# Mutating a helical minibinder against a ricin B lectin domain-containing protein

The starting design was a 71-residue minibinder that laid two helices across strands and loops of its target, a ricin B lectin domain-containing protein from Bacillales.

Target sequence: MNTLNWIQSDVYEEMEKAPIGKLKMILGLWIDGKTYWMENRSKEVFPEENISVQIKKESIHSKVSYFRSYITNHADKPRTVKLLLQHRHEYSCREHFSFISPAENVIFHMADSKLFLVNGQLNGKKMEECTIQPYWNIYSDQIWTCRKKGILKYHPMAKGNATSVFSLDAVFDGRGTIEGESWIVRGDSKSEILQYNSLLIGNV

Starting binder: MSEEGLTPEEQEKERREQRKKKLKKWIKIAKENIEELEEDQKEKGTKAIKMALEFQREDLEELKEELKELE

Here is the predicted structure of the unmutated complex.
């Protein structure tokens, strides 16, 4: 059943061959107990779910990757869709860490000497539910406390192949489009990346 | 709790108590993370482990400080 587990060592080796570690965002959706990951696509239609998604990446600063995610409910009924924000290093690095900082309400990623922060918000609601996992857990029930309710398992740190996932609730009253924001900040110091995070949350 | 018809003062007290509970949980987790990372550092002291320890220790102190302000 879990044939993907046998591939993880090959993915791990390929990541170690990469010349530069970059942190990337992979958007997902949780809809009624099902999880969908968009890979490298910026647009996707889920006809069986009556949902479509579009991602716009904006380079608002050399140290900031900013994403606007538009979720459209085409059904004539209320529903909650959870936007899932997965972050992982694009290529293998010798040293991977990620952990949740409740004091700053951010997720830090670090690899070798490179430092990253990820965060996001939707309709004025900040990041709340998140998990840090090894990459091989992302496609399993290991990230959920309750998959049926879309509740992520609080797991505050992971070492090696660390991947973070946080969720933002898109609550629809009916047909309509909701916008979420998320960002990756890279930098050389904690204070620098936290300053960018503060500006991105708003109210400078 | 806010649906119980609490006064503004009672609502603030409830928020304060809930925040204290979250802080205590996060402080416990930060201490556990620090212990794990300290063991990792003894085994293989990498730049990433050093940075993670520094950030976790700073996070812990900030959480303790906030908890003191609420007591």
């Amino acid at each position: 059943m879990n044939t993907l587990n046998w591939i993880q060592s090959d993915v791990y080796e390929e990541m170690e061959k990469a010349p530069i570690g970059k942190l990337k965002m992979i958007l997902g959706l949780w809809i009624d107990g099902k999880t969908y990951w968009m890979e490298n696509r910026s647009k996707e239609v889920f006809p069986e779910e009556n949902i479509s998604v579009q991602i716009k990446k904006e380079s608002i600063h050399s140290k900031v990757s900013y994403f606007r995610s538009y979720i459209t409910n085409h059904a004539d009924k209320p529903r909650t869709v959870k936007l899932l924000l997965q972050h992982r290093h694009e290529y293998s690095c010798r040293e991977h860490f990620s952990f949740i900082s409740p004091a700053e309400n951010v997720i830090f990623h670090m690899a070798d000497s490179k430092l990253f922060l990820v965060n996001g918000q939707l309709n004025g609601k900040k990041m709340e539910e998140c998990t840090i996992q090894p990459y091989w857990n992302i496609y399993s029930d290991q990230i959920w406390t309750c998959r049926k309710k879309g509740i992520l398992k609080y797991h505050p740190m992971a070492k090696g192949n660390a991947t973070s996932v946080f969720s933002l609730d898109a609550v629809f009253d009916g047909r309509g489009t909701i916008e979420g924001e998320s960002w990756i900040v890279r930098g050389d110091s904690k204070s620098e990346i936290l300053q960018y995070n503060s500006l991105l949350i708003g109210n400078v | 709790m806010s649906e119980e018809g609490l006064t503004p003062e009672e609502q603030e007290k409830e928020r304060r108590e809930q925040r204290k509970k979250k802080l205590k949980k996060w402080i416990k987790i930060a201490k556990e993370n620090i212990e794990e990372l300290e063991e990792d550092q003894k085994e293989k002291g990498t730049k990433a482990i050093k940075m993670a320890l520094e950030f976790q220790r700073e996070d812990l102190e900030e959480l303790k400080e906030e908890l003191k302000e609420l007591e």

Helix 1 ran along the target's Y154, P156 and M157, offering the acidic E36 and D40 to target K159. Helix 2 covered a hydrophobic patch including the target's F97, F99 and M110, then made polar contacts near its S101 and K190. All structures and outcomes here were computed, and real binding may differ.

## E58F and D59N

Together, E58F and D59N were predicted to make a much weaker binder, with no reliable pose. In the parent sequence, E58 formed a salt bridge with target K190, while D59 hydrogen-bonded to target S101 and the A103 backbone. Either lost charge could have mattered.

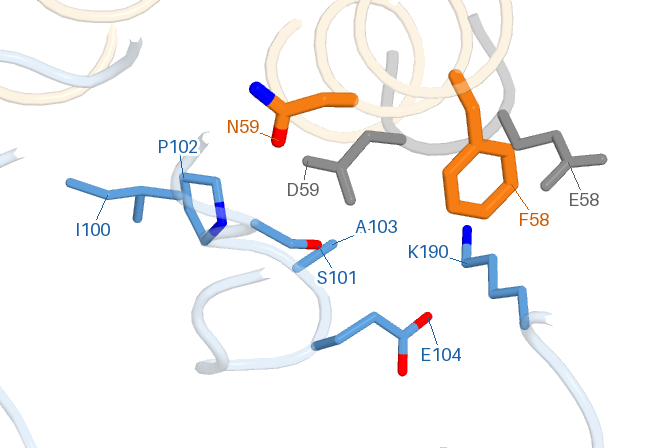
E58F and D59N near target S101, A103 and K190, with old side chains gray, new ones orange and target residues blue. Dashes in these pictures mark polar contacts in a single prediction; some don't hold up in repeat predictions, and the text doesn't count them.

## E36D, E58N and D59Y

The predicted call on E36D, E58N and D59Y was sharply reduced binding, and the placement was uncertain. The same helix 2 acids were gone, and the side chain reaching target K159 was shorter, so the cause could not be isolated.

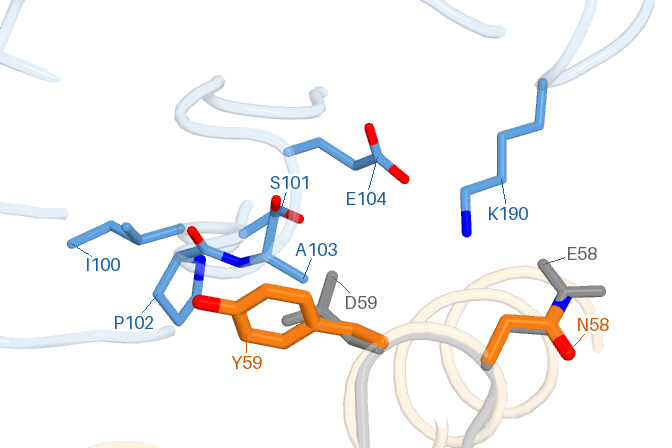
E58N and D59Y, laid onto the parent pose, near target S101, A103 and K190.

## D40N

With D40N, modelled binding went far down, leaving no dependable pose. D40 had lain against target K159 in a salt bridge. Asparagine is nearly the same size but neutral, which suggested that the charge mattered.

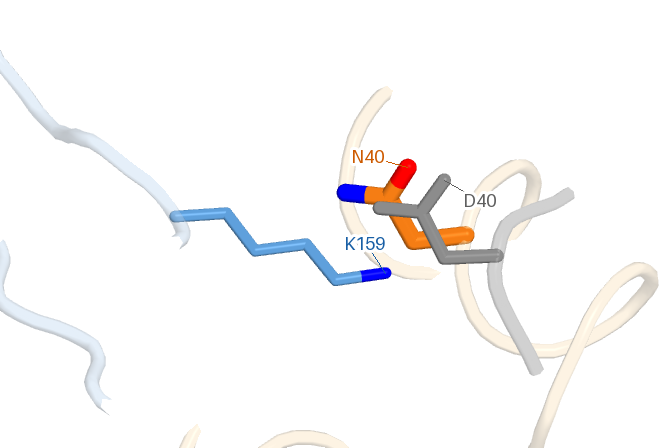
D40N beside target K159.

## A52I

The A52I mutant was predicted to bind about as well as the parent sequence. Alanine had only grazed the target's F97, F99 and M110. Isoleucine packed against them and M157, but binder E36 lost contact with M157, perhaps offsetting the gain.

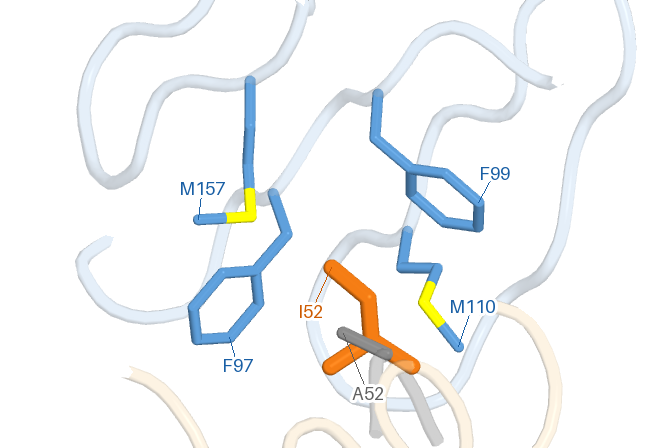
A52I among target F97, F99, M110 and M157.

## A48M

A48M did essentially nothing to predicted binding. Methionine extended this position's reach from target F97 to E95, H96 and M110. Meanwhile, binder A52 settled against F97 and binder I49 left it, so the packing may simply have been redistributed.

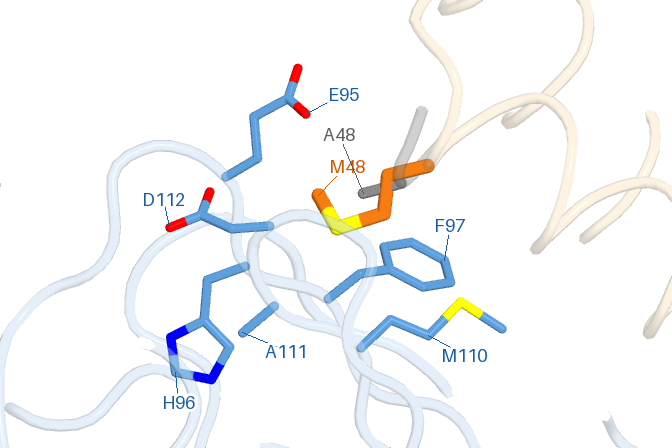
A48M near target E95, H96, F97 and M110.

## M51Q, A52L and E58D

With M51Q, A52L and E58D, computed binding stayed about level. Q51 kept target M110 but gave up S113 and L115, L52 packed into the hydrophobic patch, and D58 preserved the bridge to target K190. Binder E36 and L37 lost some packing, so gains and losses may have cancelled.

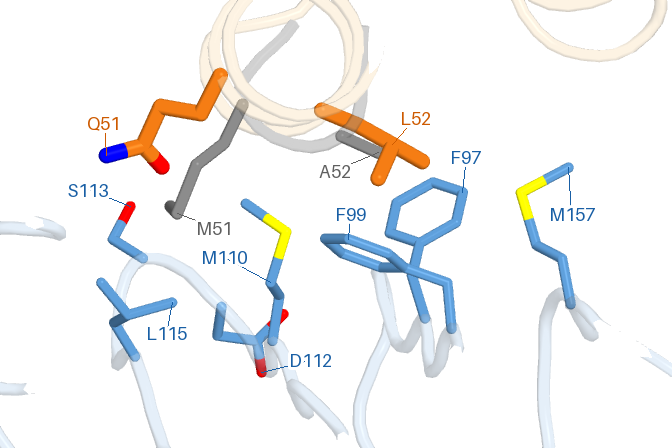
M51Q and A52L near target F97, F99, M110 and L115.

## F55I

F55I gave a weaker predicted binder whose pose was unresolved. The phenylalanine had nestled among the target's F99, F108, M110, L115 and K190, a space that smaller, branched isoleucine probably could not fill.

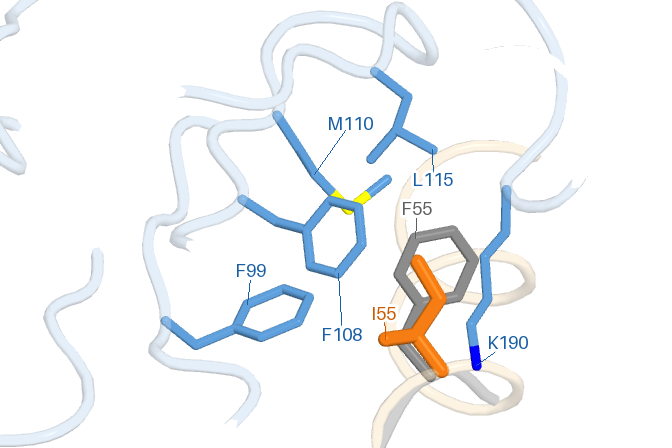
F55I among target F99, F108, M110 and L115.

## W26Y, A48L and I49V

W26Y, A48L and I49V enhanced predicted binding, and this mutant became the parent sequence. Y26 kept target P102 and added Y154. L48 reached beyond target F97 to E95, H96 and M110, while V49 withdrew from F97 and binder A52 moved against it. A48M had made similar contacts without benefit, so leucine could not be credited alone.

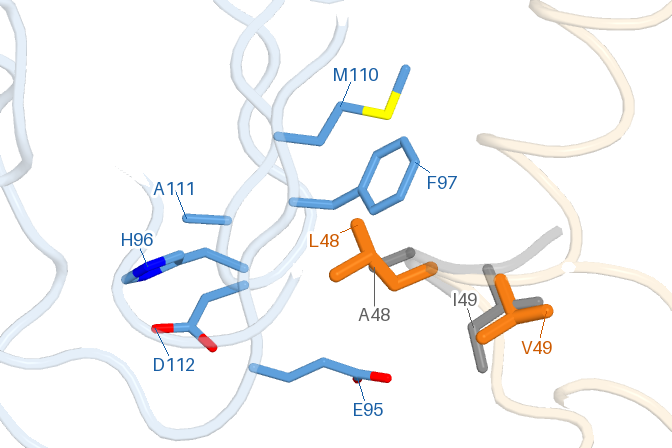
A48L and I49V near target E95, H96, F97 and M110.

## F55W

With F55W, expected binding stayed roughly where it was. Tryptophan touched the same target residues as phenylalanine, suggesting that this site accepted either large aromatic ring.

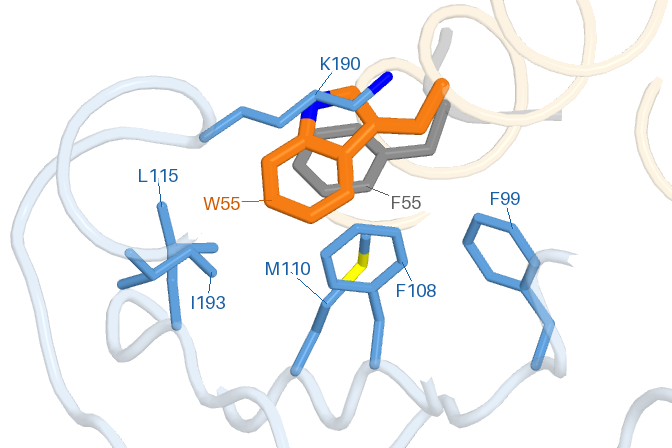
F55W among target F99, F108, M110 and L115.

## E36R and Q56Y

The mutant carrying E36R and Q56Y was a far weaker binder in the prediction. Y56 kept target F99, adding M157 and a hydrogen bond to the I100 backbone. R36, however, lost the bridge to target K159, and binder D59 slipped from target S101 toward the like-charged E104. These polar losses plausibly outweighed the new contacts.

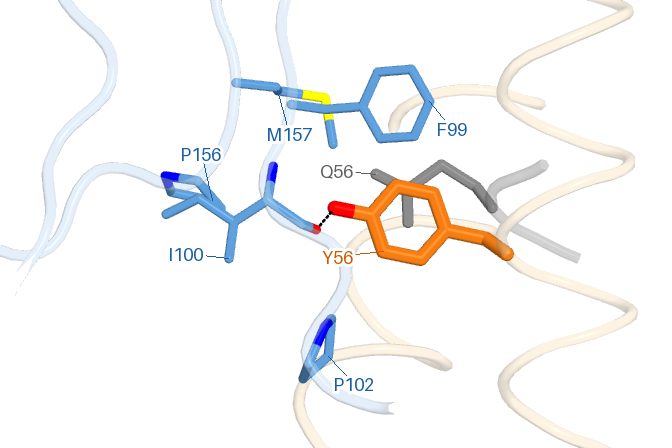
Q56Y near target F99, I100 and M157.

## E58V and E62K

E58V with E62K reduced predicted binding. K62 turned a like-charge approach to target E104 into a salt bridge, but V58 only brushed target K190. The lost bridge may have been worth more than the new one, though neither mutation was tried alone.

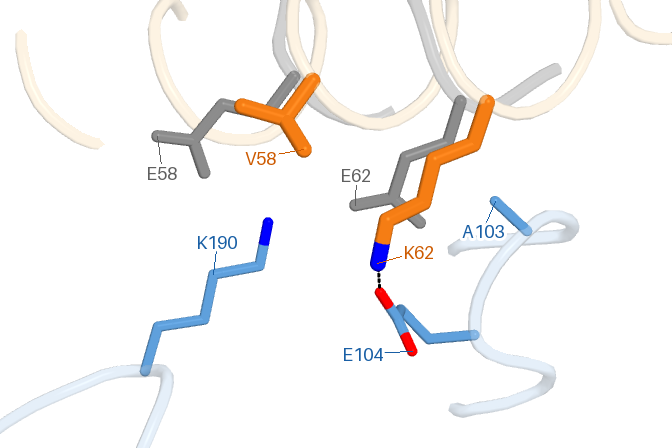
E58V and E62K near target A103, E104 and K190.

## N33F, M51Y and F55W

With N33F, M51Y and F55W, modelled binding fell steeply. F33 added target P156 to its M157 contact, Y51 largely lost hold of target M110, and W55 kept that position's contacts. Since F55W alone had been neutral, the other mutations or their combined bulk were likelier causes.

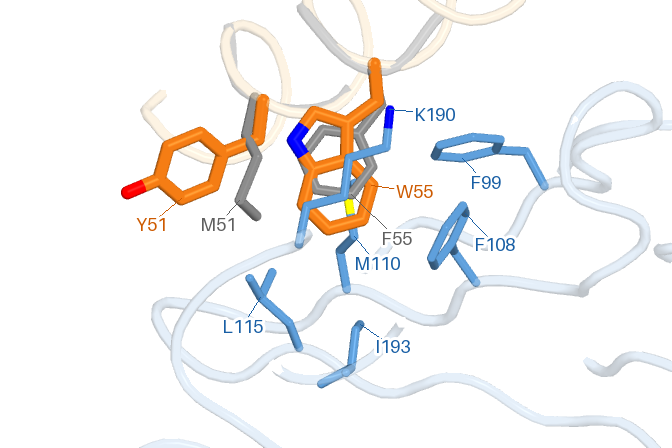
M51Y and F55W near target F99, F108, M110 and L115.

## D59N

On its own, D59N made a much weaker predicted binder that could not be placed reliably. The hydrogen bond to target S101 apparently needed a charged acceptor, which neutral asparagine could not supply. This mutation might have sufficed to explain the first mutant's result.

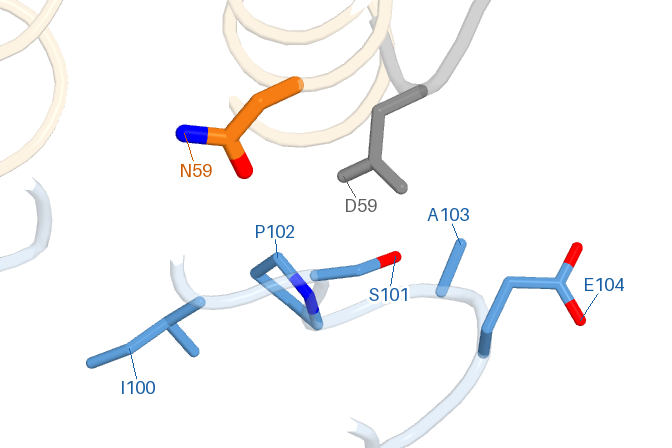
D59N near target S101, A103 and E104.

## E36S, L37Y and E58K

E36S, L37Y and E58K greatly reduced computed binding and left the pose in doubt. They removed the acids paired with target K159 and K190, introduced a possibly repulsive lysine, and enlarged the side chain that had rested on target F97 and M157. Any of these could have contributed.

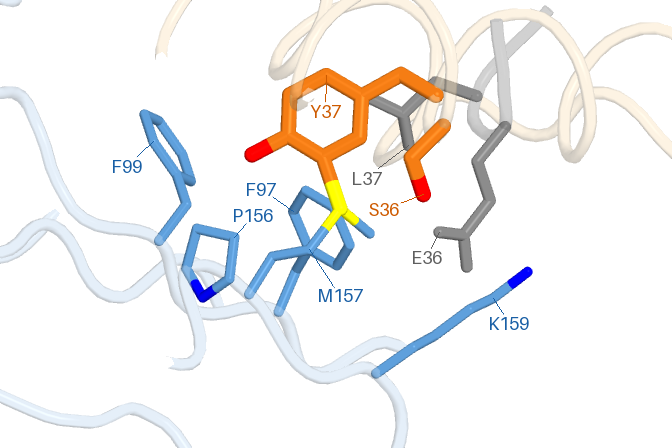
E36S and L37Y near target F97, M157 and K159.

## E36D and F55A

With E36D and F55A, predicted binding went far down and the binder shifted. D36 still bridged to target K159, though it left M157, while A55 retained only target F99. Binder Y26, L48 and D59 also lost contacts, consistent with the aromatic ring having anchored the pose.

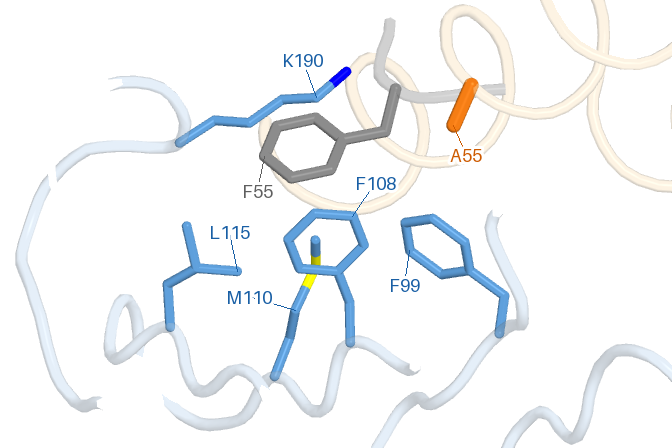
F55A among target F99, F108, M110 and L115.

## L48R, V49N and D59H

The L48R, V49N and D59H mutant was expected to bind far more weakly, with no trustworthy pose. Arginine brought charge where leucine had covered target F97 and M110, whereas V49 had been peripheral. Losing D59, with its hydrogen bond to target S101, might have been enough by itself.

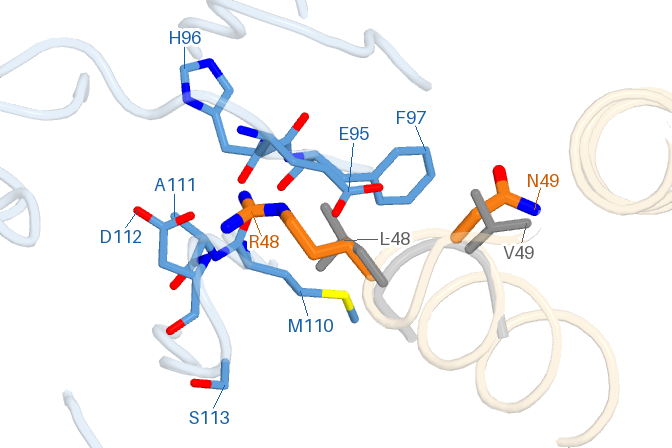
L48R and V49N, laid onto the parent pose, near target E95, F97 and M110.

## N33S and E62Q

N33S and E62Q enhanced modelled binding and were carried into the parent sequence. S33 touched target M157 as asparagine had. Q62 stayed against target A103 and replaced the like-charge approach to E104 with a hydrogen bond. Relieving that repulsion was a plausible explanation, though the mutations were not separated.

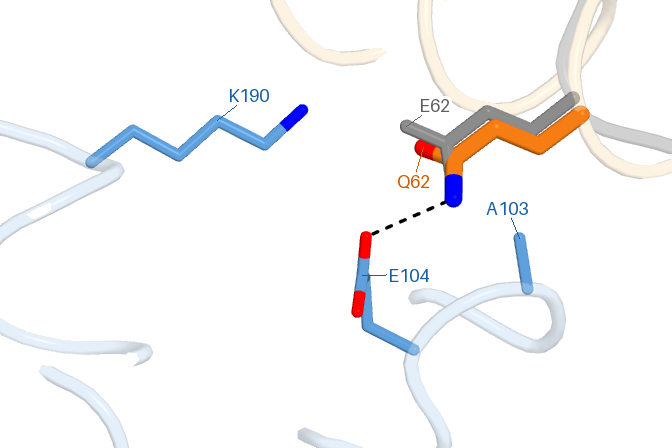
E62Q near target A103, E104 and K190.

## I29H

With I29H, predicted binding went up, and the mutation was kept. Histidine packed against target Y154 and P156 just as isoleucine had, so the contacts did not explain the gain. A flat ring may suit those cyclic side chains better.

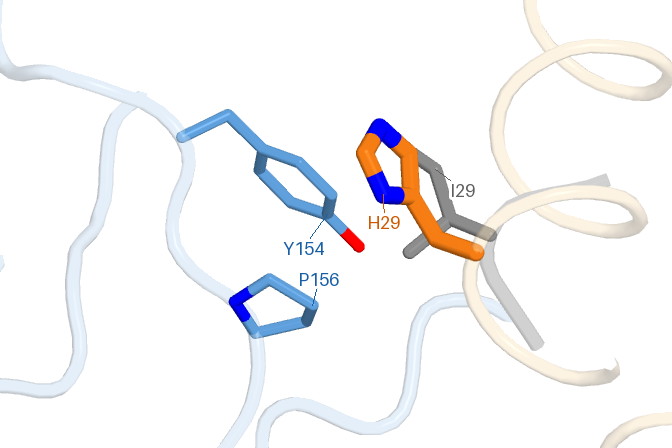
I29H beside target Y154 and P156.

## The resulting design

The best design carried W26Y, I29H, N33S, A48L, I49V and E62Q. Its predicted binding was far better than at the start, and its interface was confidently modelled. Binder K22 also bridged to target E128, and K25 lay against target Y154.

Final binder: MSEEGLTPEEQEKERREQRKKKLKKYIKHAKESIEELEEDQKEKGTKLVKMALEFQREDLEQLKEELKELE

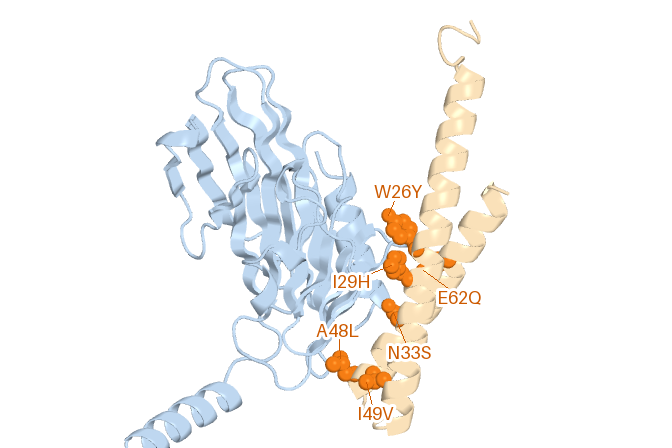
The final complex, with the target pale blue, the binder pale orange and side chains that differ from the start as orange spheres.

## What the target wants from a binder

The predictions favored a large aromatic at binder position 55, phenylalanine or tryptophan, in the target's hydrophobic patch, and aspartates at 40 and 59, facing target K159 and S101. Even conservative amide replacements of those aspartates were heavily penalized. Acids at binder positions 36 and 58, paired with target K159 and K190, also looked worth keeping, although they were changed only in combinations.

Around that core, the predictions favored histidine at binder position 29 against target Y154 and P156. With individual contributions unresolved, they also favored the binder's Y26, L48 and V49 as a group, and S33 with Q62, a neutral hydrogen-bonding partner for target E104. Extra hydrophobic bulk alone at binder position 48 or 52 brought no predicted gain. The changes to avoid were shrinking binder residue 55 and neutralizing or reversing the acids facing the target's lysines and S101.